Target, a C2 domain-containing protein from Trichonephila: MGRIFFVVYYENQEEKLHLFIKEVAFIQGRTGVTKIRNPFIRIYLLPQGKIFATTKVHFETLSPEYNEKFSEKILYHELEKTFLRFLLCDKMDDETYVSFGHVTVPLTEKNMRRNKMTWRDFERH

Starting binder, a nanobody numbered sequentially along its chain: EVQLVESGGGVVQPGGSLRLSCVASRIILSETIVAWYRQTPGNQRDWLATIEVNGSLKYADSVKGRFTVSRDNAKNTVYLQMNSLRPEDTALYYCRDYKYFYWGQGTLVTVSS

Backbone model:
Amino acid sequence: MGRIFFVVYYENQEEKLHLFIKEVAFIQGRTGVTKIRNPFIRIYLLPQGKIFATTKVHFETLSPEYNEKFSEKILYHELEKTFLRFLLCDKMDDETYVSFGHVTVPLTEKNMRRNKMTWRDFERH
Amino acid sequence: EVQLVESGGGVVQPGGSLRLSCVASRIILSETIVAWYRQTPGNQRDWLATIEVNGSLKYADSVKGRFTVSRDNAKNTVYLQMNSLRPEDTALYYCRDYKYFYWGQGTLVTVSS
Repeated sequence: MGRIFFVVYYENQEEKLHLFIKEVAFIQGRTGVTKIRNPFIRIYLLPQGKIFATTKVHFETLSPEYNEKFSEKILYHELEKTFLRFLLCDKMDDETYVSFGHVTVPLTEKNMRRNKMTWRDFERH
Repeated sequence: EVQLVESGGGVVQPGGSLRLSCVASRIILSETIVAWYRQTPGNQRDWLATIEVNGSLKYADSVKGRFTVSRDNAKNTVYLQMNSLRPEDTALYYCRDYKYFYWGQGTLVTVSS
């Protein structure tokens, strides 16, 4: 389990979906010998299946502070049908990672406020 | 303007106990998530424990059963009770709020024989 803190909002003039990822807190360590993780987040737009963004990898931490901003153009009409999916990933080596948590957020008006930090808990796979 | 101040650190023998305090100005700690972290040189801060707004408590596996979080709303203070201290608990200890994401300055705990 872990908790993502973020802001998401839609900018009508530029027709852009904006995402600010503040941090992920309270990440559970690996089981077994090596307990610490190298967390990063892959972000998808669903149902399209398009990758929206990927954060930088933070190494050897269970509470990465990303402070990363992302934006993509999306038509307002398409927002009603779109979900933002966060995959919590652990970098294992240079070319491999595992996904160990997920959460999906509908892009509704209550979930999209320019100045409102919100949070969601990741669900285990 | 907004400040979190940790206190209660010191030198203690293995097996000993300490209680840390986190006092806040201009933030009501009962209205935000508050967490305790610790940091050793050359490493990032490690999460230890959390108290939710509703009073629910969560602990990292490394300290579960040894550390306890509590809150005194009248004093606007969150505590970390640390029992059965070990040399590996030696660190700079921080509290953090999750409304404005402030860190305190830290209080040093040294566990040595």

The site spans strands and loops of the target. It offers hydrophobic side chains (Phe5, Phe26, Met117, Trp119), acidic ones (Glu23, Glu65) and basic ones (Arg3, Lys22). The binder meets it with all three CDR loops and part of its framework.

All structures and outcomes here are computed, with each swap judged from a predicted interface and nothing measured. Every variant is built on, and compared with, the best design so far, called the template.

## Variant 1: position 96

The swap p.Arg96Lys alters a CDR3 residue that forms salt bridges with target Glu23 and Glu65 but lies near the like-charged Lys22. With it, the binder is predicted to grip the target better, and this becomes the template. Lysine keeps the bridges without the close approach to Lys22, probably easing repulsion. Binder Thr50 loosens its contact with target Phe26.

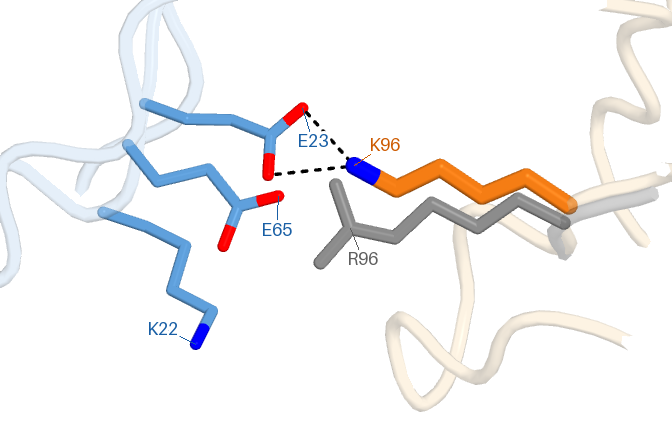
The p.Arg96Lys swap near target Lys22, Glu23 and Glu65, with the old side chain gray, the new one orange and target residues blue. In every panel, a dashed line is a polar contact in that particular model; some don't hold up in repeat predictions, and the text doesn't count them.

## Variant 2: position 50

In CDR2, p.Thr50Val replaces a residue that only grazes target Phe26. Against the template, it raises predicted affinity and is kept. Valine packs on Phe26, and a methyl in place of a hydroxyl likely suits that nonpolar ring. Among other adjustments, binder Ile33 moves from target Phe5 and Trp119 onto Phe26.

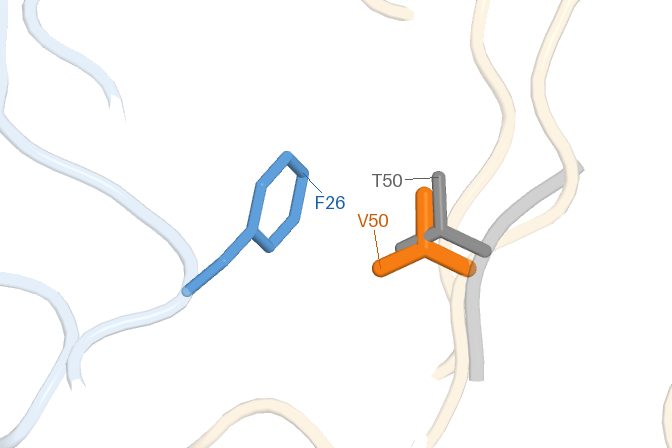
The p.Thr50Val swap beside target Phe26.

## Variant 3: position 33

Next, p.Ile33Thr changes the CDR1 residue resting on target Phe26. For predicted binding, it is inconsequential, and the template stands. Threonine still reaches Phe26, so a small branched side chain seems sufficient.

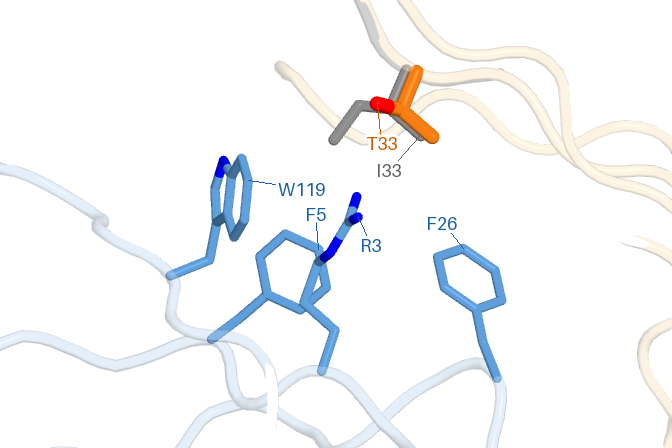
The p.Ile33Thr swap with target Arg3, Phe5, Phe26 and Trp119.

## Variant 4: positions 35, 96 and 101

Consider p.Ala35Tyr + p.Lys96Asn + p.Phe101Leu. Ala35 in CDR1 touches target Phe26, Lys96 pairs with Glu23 and Glu65, and Phe101 in CDR3 packs against Phe5, Lys22, Glu23 and Met117. Together the swaps severely impair predicted binding and are dropped. No reliable pose emerges. Crowding at 35, lost charge at 96 and a lost ring at 101 are all plausible causes, but cannot be separated.

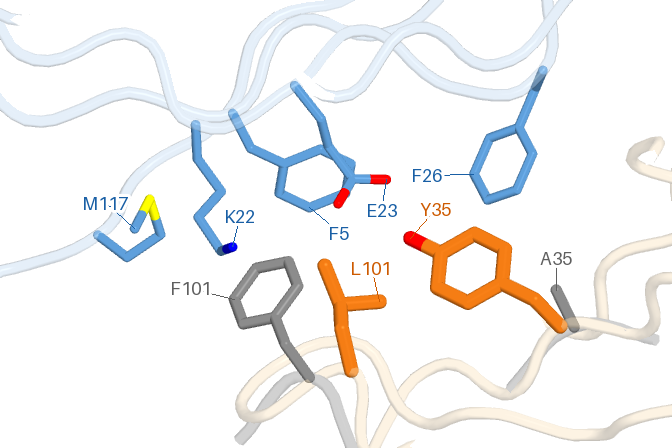
The p.Ala35Tyr and p.Phe101Leu swaps, laid onto the template's pose, with target Phe5, Lys22, Glu23, Phe26 and Met117.

## Variant 5: position 54

The swap p.Asn54Asp adds negative charge at a CDR2 position without lasting target contact. The modelled grip is about the same, so Asn54 stays. Aspartate finds no partner either.

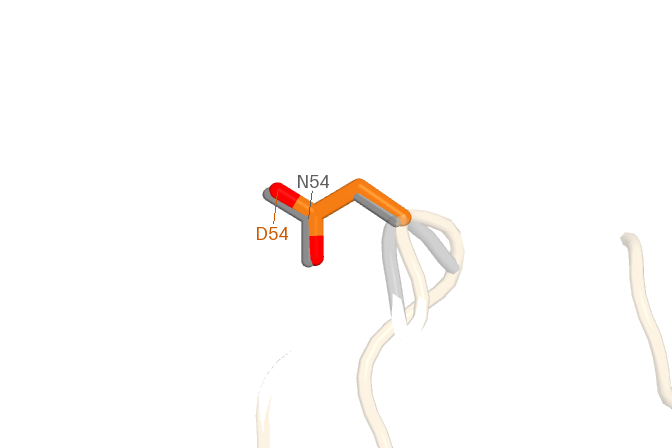
The p.Asn54Asp swap, with no target residue close enough to draw.

## Variant 6: position 57

Also in CDR2, p.Leu57Thr replaces a residue that does not engage the target. Predicted affinity stays near baseline, and the template is unchanged. Threonine likewise stays clear, which probably explains the tolerance.

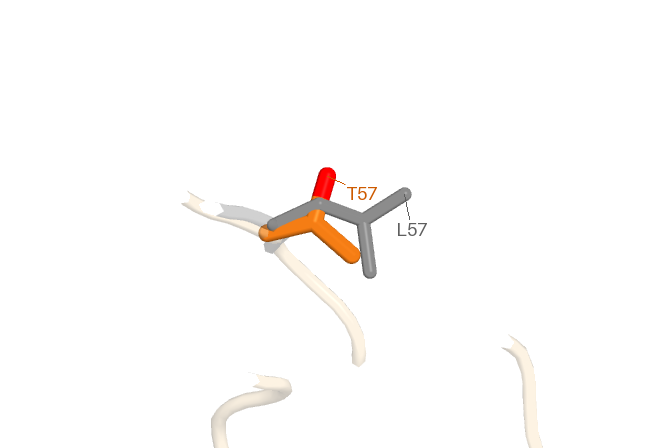
The p.Leu57Thr swap, with no target residue nearby.

## Variant 7: position 33

With p.Ile33Tyr, an aromatic ring replaces the isoleucine touching target Phe26. For predicted binding, this is very harmful, and Ile33 remains. Tyrosine packs on target Arg3 and Trp119 and hydrogen-bonds to Trp119, but leaves Phe26. Since threonine is tolerated, the ring may simply be too large. New contacts need not mean a better interface.

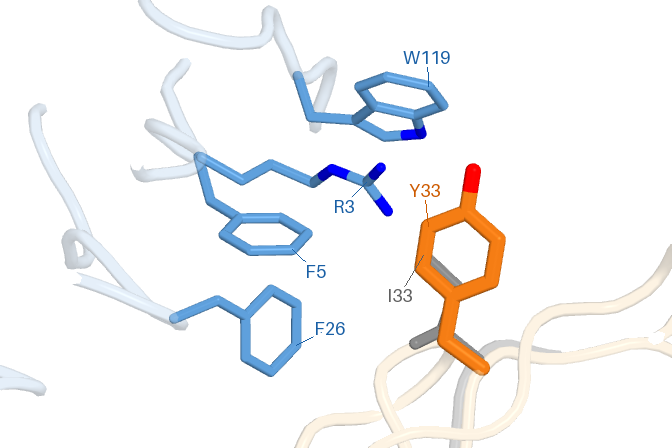
The p.Ile33Tyr swap among target Arg3, Phe5, Phe26 and Trp119.

## Variant 8: position 98

In CDR3, p.Tyr98His changes a ring lying against target Phe5, Ala25 and Phe26. It has no clear effect on predicted binding and is not adopted. Histidine retains both phenylalanines, and a new hydrogen bond to Glu23 may offset the loss of Ala25.

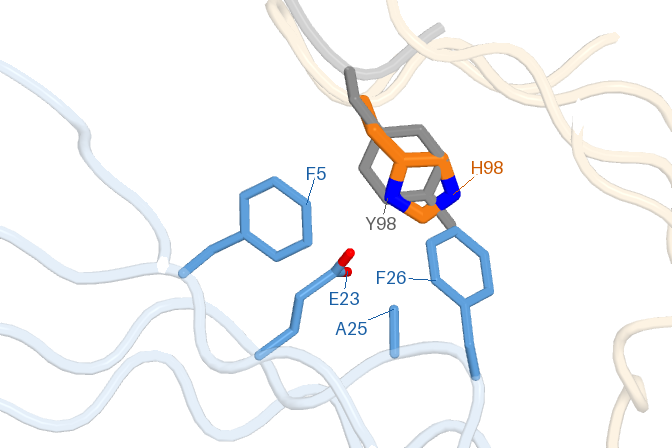
The p.Tyr98His swap with target Phe5, Glu23, Ala25 and Phe26.

## Variant 9: position 58

The swap p.Lys58Phe replaces a CDR2 lysine close to the positively charged target Arg3. The binder is now predicted to grip better, giving a new template. Phenylalanine packs on target Phe26, so the gain plausibly combines relief of repulsion with added aromatic contact.

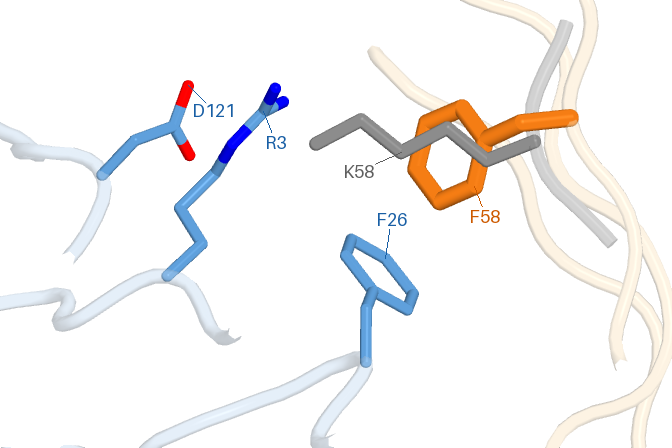
The p.Lys58Phe swap with target Arg3, Phe26 and Asp121.

## Variant 10: position 98

Here p.Tyr98Ser shortens the side chain that covers target Phe5, Ala25 and Phe26. It lowers predicted affinity relative to the template and is set aside. Serine reaches only Phe5. Read alongside histidine, this suggests that a ring is needed to span the two phenylalanines.

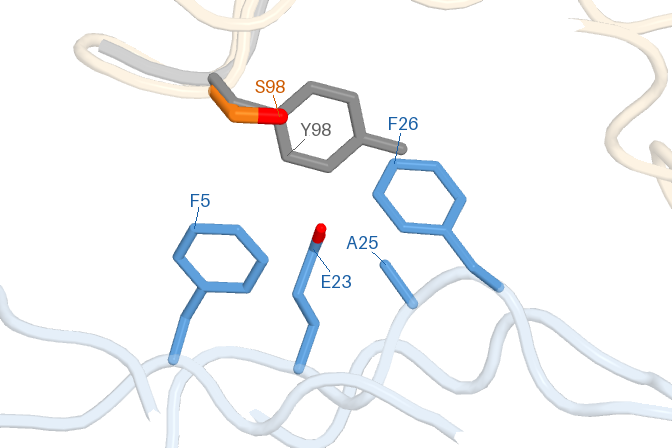
The p.Tyr98Ser swap with target Phe5, Glu23, Ala25 and Phe26.

## Variant 11: positions 52, 96 and 101

Now take p.Glu52Tyr + p.Lys96Arg + p.Phe101Leu. Glu52 in CDR2 forms a salt bridge with target Arg3, Lys96 bridges Glu23 and Glu65, and Phe101 contacts Phe5, Lys22, Glu23 and Met117. The combination is very harmful to predicted binding and is discarded. The complex has no dependable pose. Leu101 is shared with variant 4, which makes it a suspect, but losing the Arg3 bridge and restoring Arg96 could also contribute.

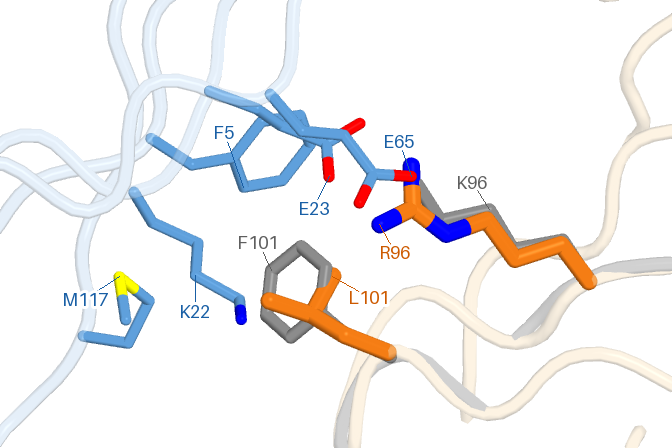
The p.Lys96Arg and p.Phe101Leu swaps, laid onto the template's pose, with target Phe5, Lys22, Glu23, Glu65 and Met117.

## Variant 12: position 98

The swap p.Tyr98Arg puts a long, charged side chain where tyrosine meets target Phe5, Ala25 and Phe26. It greatly impairs predicted binding, so Tyr98 stays. The binder cannot be placed with confidence, perhaps because this largely nonpolar patch accommodates a charge poorly.

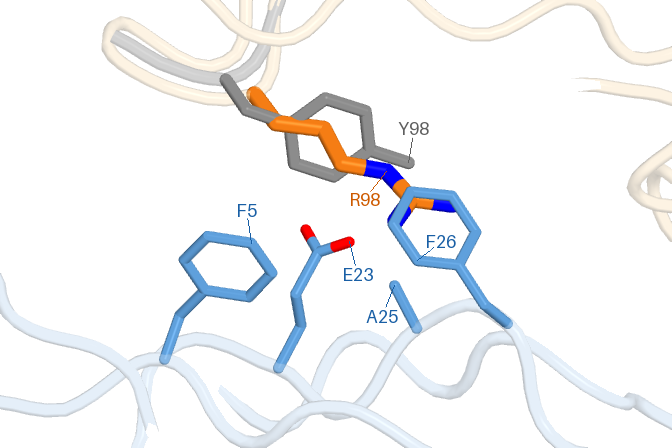
The p.Tyr98Arg swap, laid onto the template's pose, with target Phe5, Glu23, Ala25 and Phe26.

## Variant 13: position 53

In CDR2, p.Val53Ile enlarges a residue with no stable target contact. The predicted grip is about the same, and the template holds. Isoleucine apparently falls short of the target too.

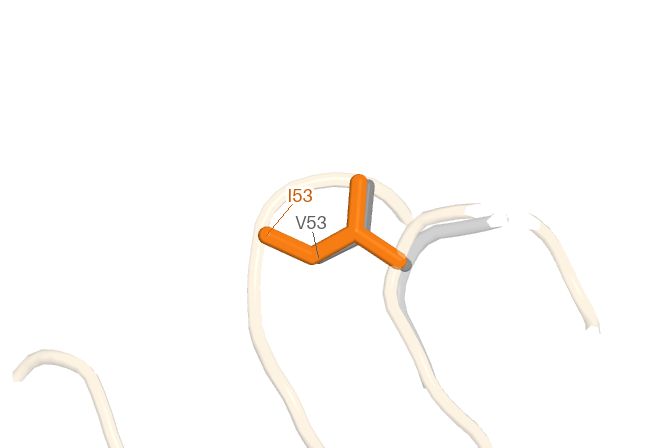
The p.Val53Ile swap, with no target residue in range.

## Variant 14: positions 32, 34 and 50

In p.Thr32Ser + p.Val34Thr + p.Val50Thr, the two CDR1 residues have no steady hold on the target, while Val50 packs on its Phe26. Predicted affinity falls far below baseline, and the variant is dropped. Thr50 still touches Phe26, but binder Ile33 leaves it for Trp119, and framework Trp47 loses target Leu62 and its hydrogen bond to the Ile27 backbone. Reversing variant 2 probably costs something, and the CDR1 swaps may add to it by unsettling their loop.

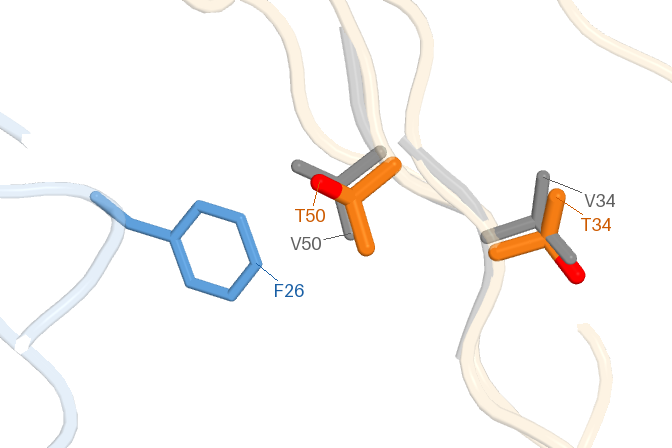
The p.Val34Thr and p.Val50Thr swaps with target Phe26.

## Variant 15: position 101

The swap p.Phe101Val shrinks the residue packed against target Phe5, Lys22, Glu23 and Met117. For predicted binding, it is very harmful, and Phe101 is retained. Valine makes no lasting contact, presumably being too short. Binder Ile33 and Tyr98 lose target Phe26 and Ala25, respectively, and new contacts with target Gln28 evidently do not compensate.

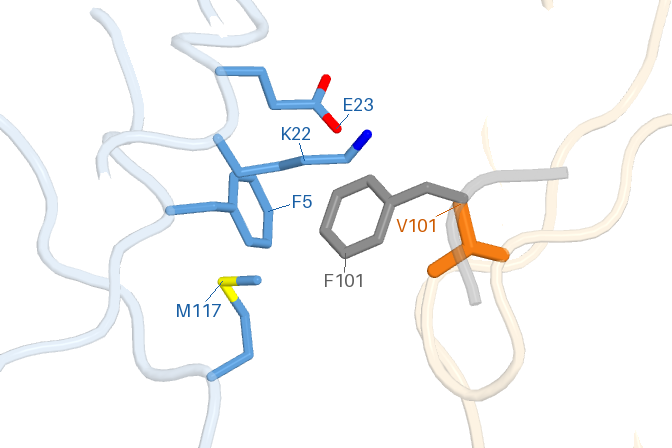
The p.Phe101Val swap with target Phe5, Lys22, Glu23 and Met117.

## Variant 16: positions 32, 57 and 99

The set p.Thr32Ser + p.Leu57Thr + p.Lys99Arg changes a residue in each CDR, none in steady contact with the target. It improves predicted binding and becomes the template. The new residues also stay off the target, although binder Ile33 gains contact with Trp119. The contacts do not really explain the improvement, and no single swap can be credited.

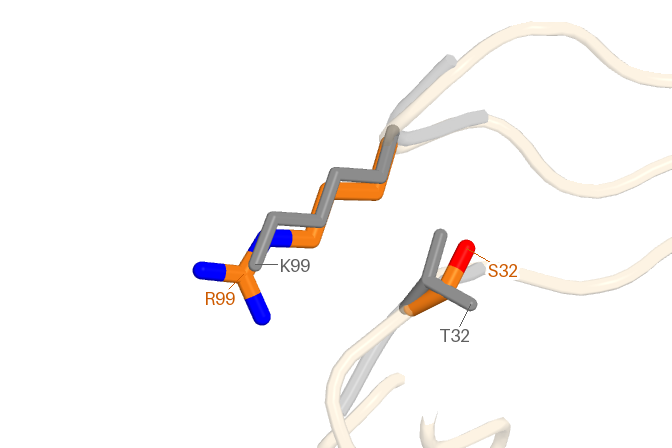
The p.Thr32Ser and p.Lys99Arg swaps, with no target residue near enough to show.

## Variant 17: position 101

With p.Phe101Lys, a flexible, charged side chain replaces the ring against target Phe5, Lys22, Glu23 and Met117. The binder is predicted to grip far worse, so the template stands. Lysine merely brushes Glu23, the pose shifts, and binder Ile33 loses target Phe5 and Phe26. As with valine, the missing aromatic surface is the likely cause.

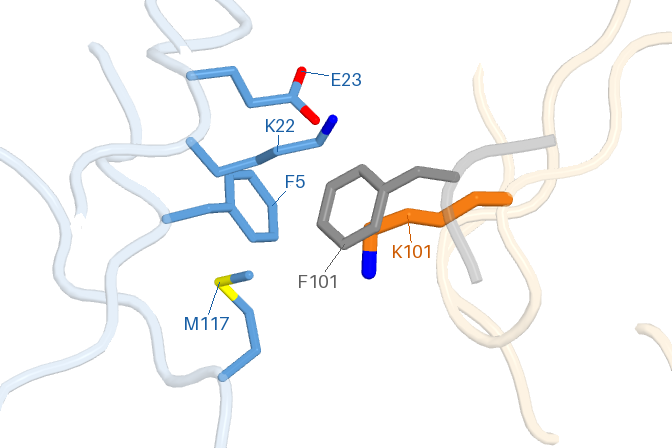
The p.Phe101Lys swap with target Phe5, Lys22, Glu23 and Met117.

## What the target wants

The best design is variant 16, carrying p.Thr32Ser + p.Val50Thr's reverse, p.Thr50Val, + p.Leu57Thr + p.Lys58Phe + p.Arg96Lys + p.Lys99Arg. Its interface is modelled with confidence, and its predicted binding is far better than the starting binder's.

Its sequence: EVQLVESGGGVVQPGGSLRLSCVASRIILSESIVAWYRQTPGNQRDWLAVIEVNGSTFYADSVKGRFTVSRDNAKNTVYLQMNSLRPEDTALYYCKDYRYFYWGQGTLVTVSS

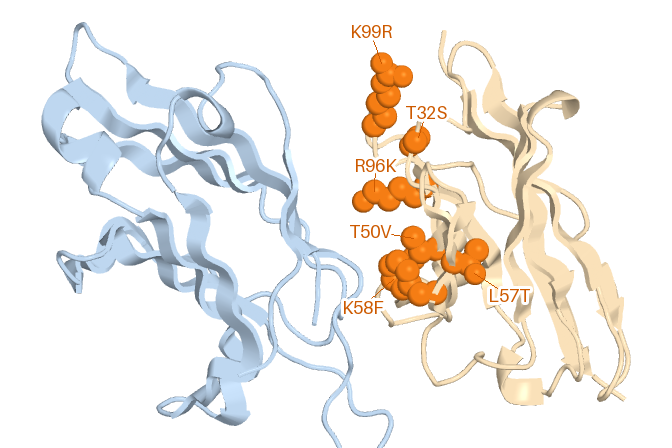
The whole complex, with the target pale blue, the binder pale orange and side chains that differ from the start as orange spheres.

The predictions favor a largely nonpolar cluster around target Phe26, built from binder Ile33, Ala35, Trp47, Val50, Phe58 and Tyr98. Position 33 suits a compact branched side chain, 50 valine over threonine, 58 phenylalanine over lysine, and 98 a ring, either tyrosine or histidine. Phe101, against target Phe5, Lys22, Glu23 and Met117, appears to be an anchor, since every variant replacing it fares far worse.

Around this core, the favored design pairs Lys96 with target Glu23 and Glu65, and Glu52 with Arg3. Framework Tyr37 and Gln44 hydrogen-bond to target Ser63 and the Phe59 backbone. Binder positions 53, 54 and 57 tolerate the swaps tried.

The predictions argue against bulk at 33, a very small or positively charged residue at 98, loss of the ring at 101, and positive charges crowding target Arg3 or Lys22.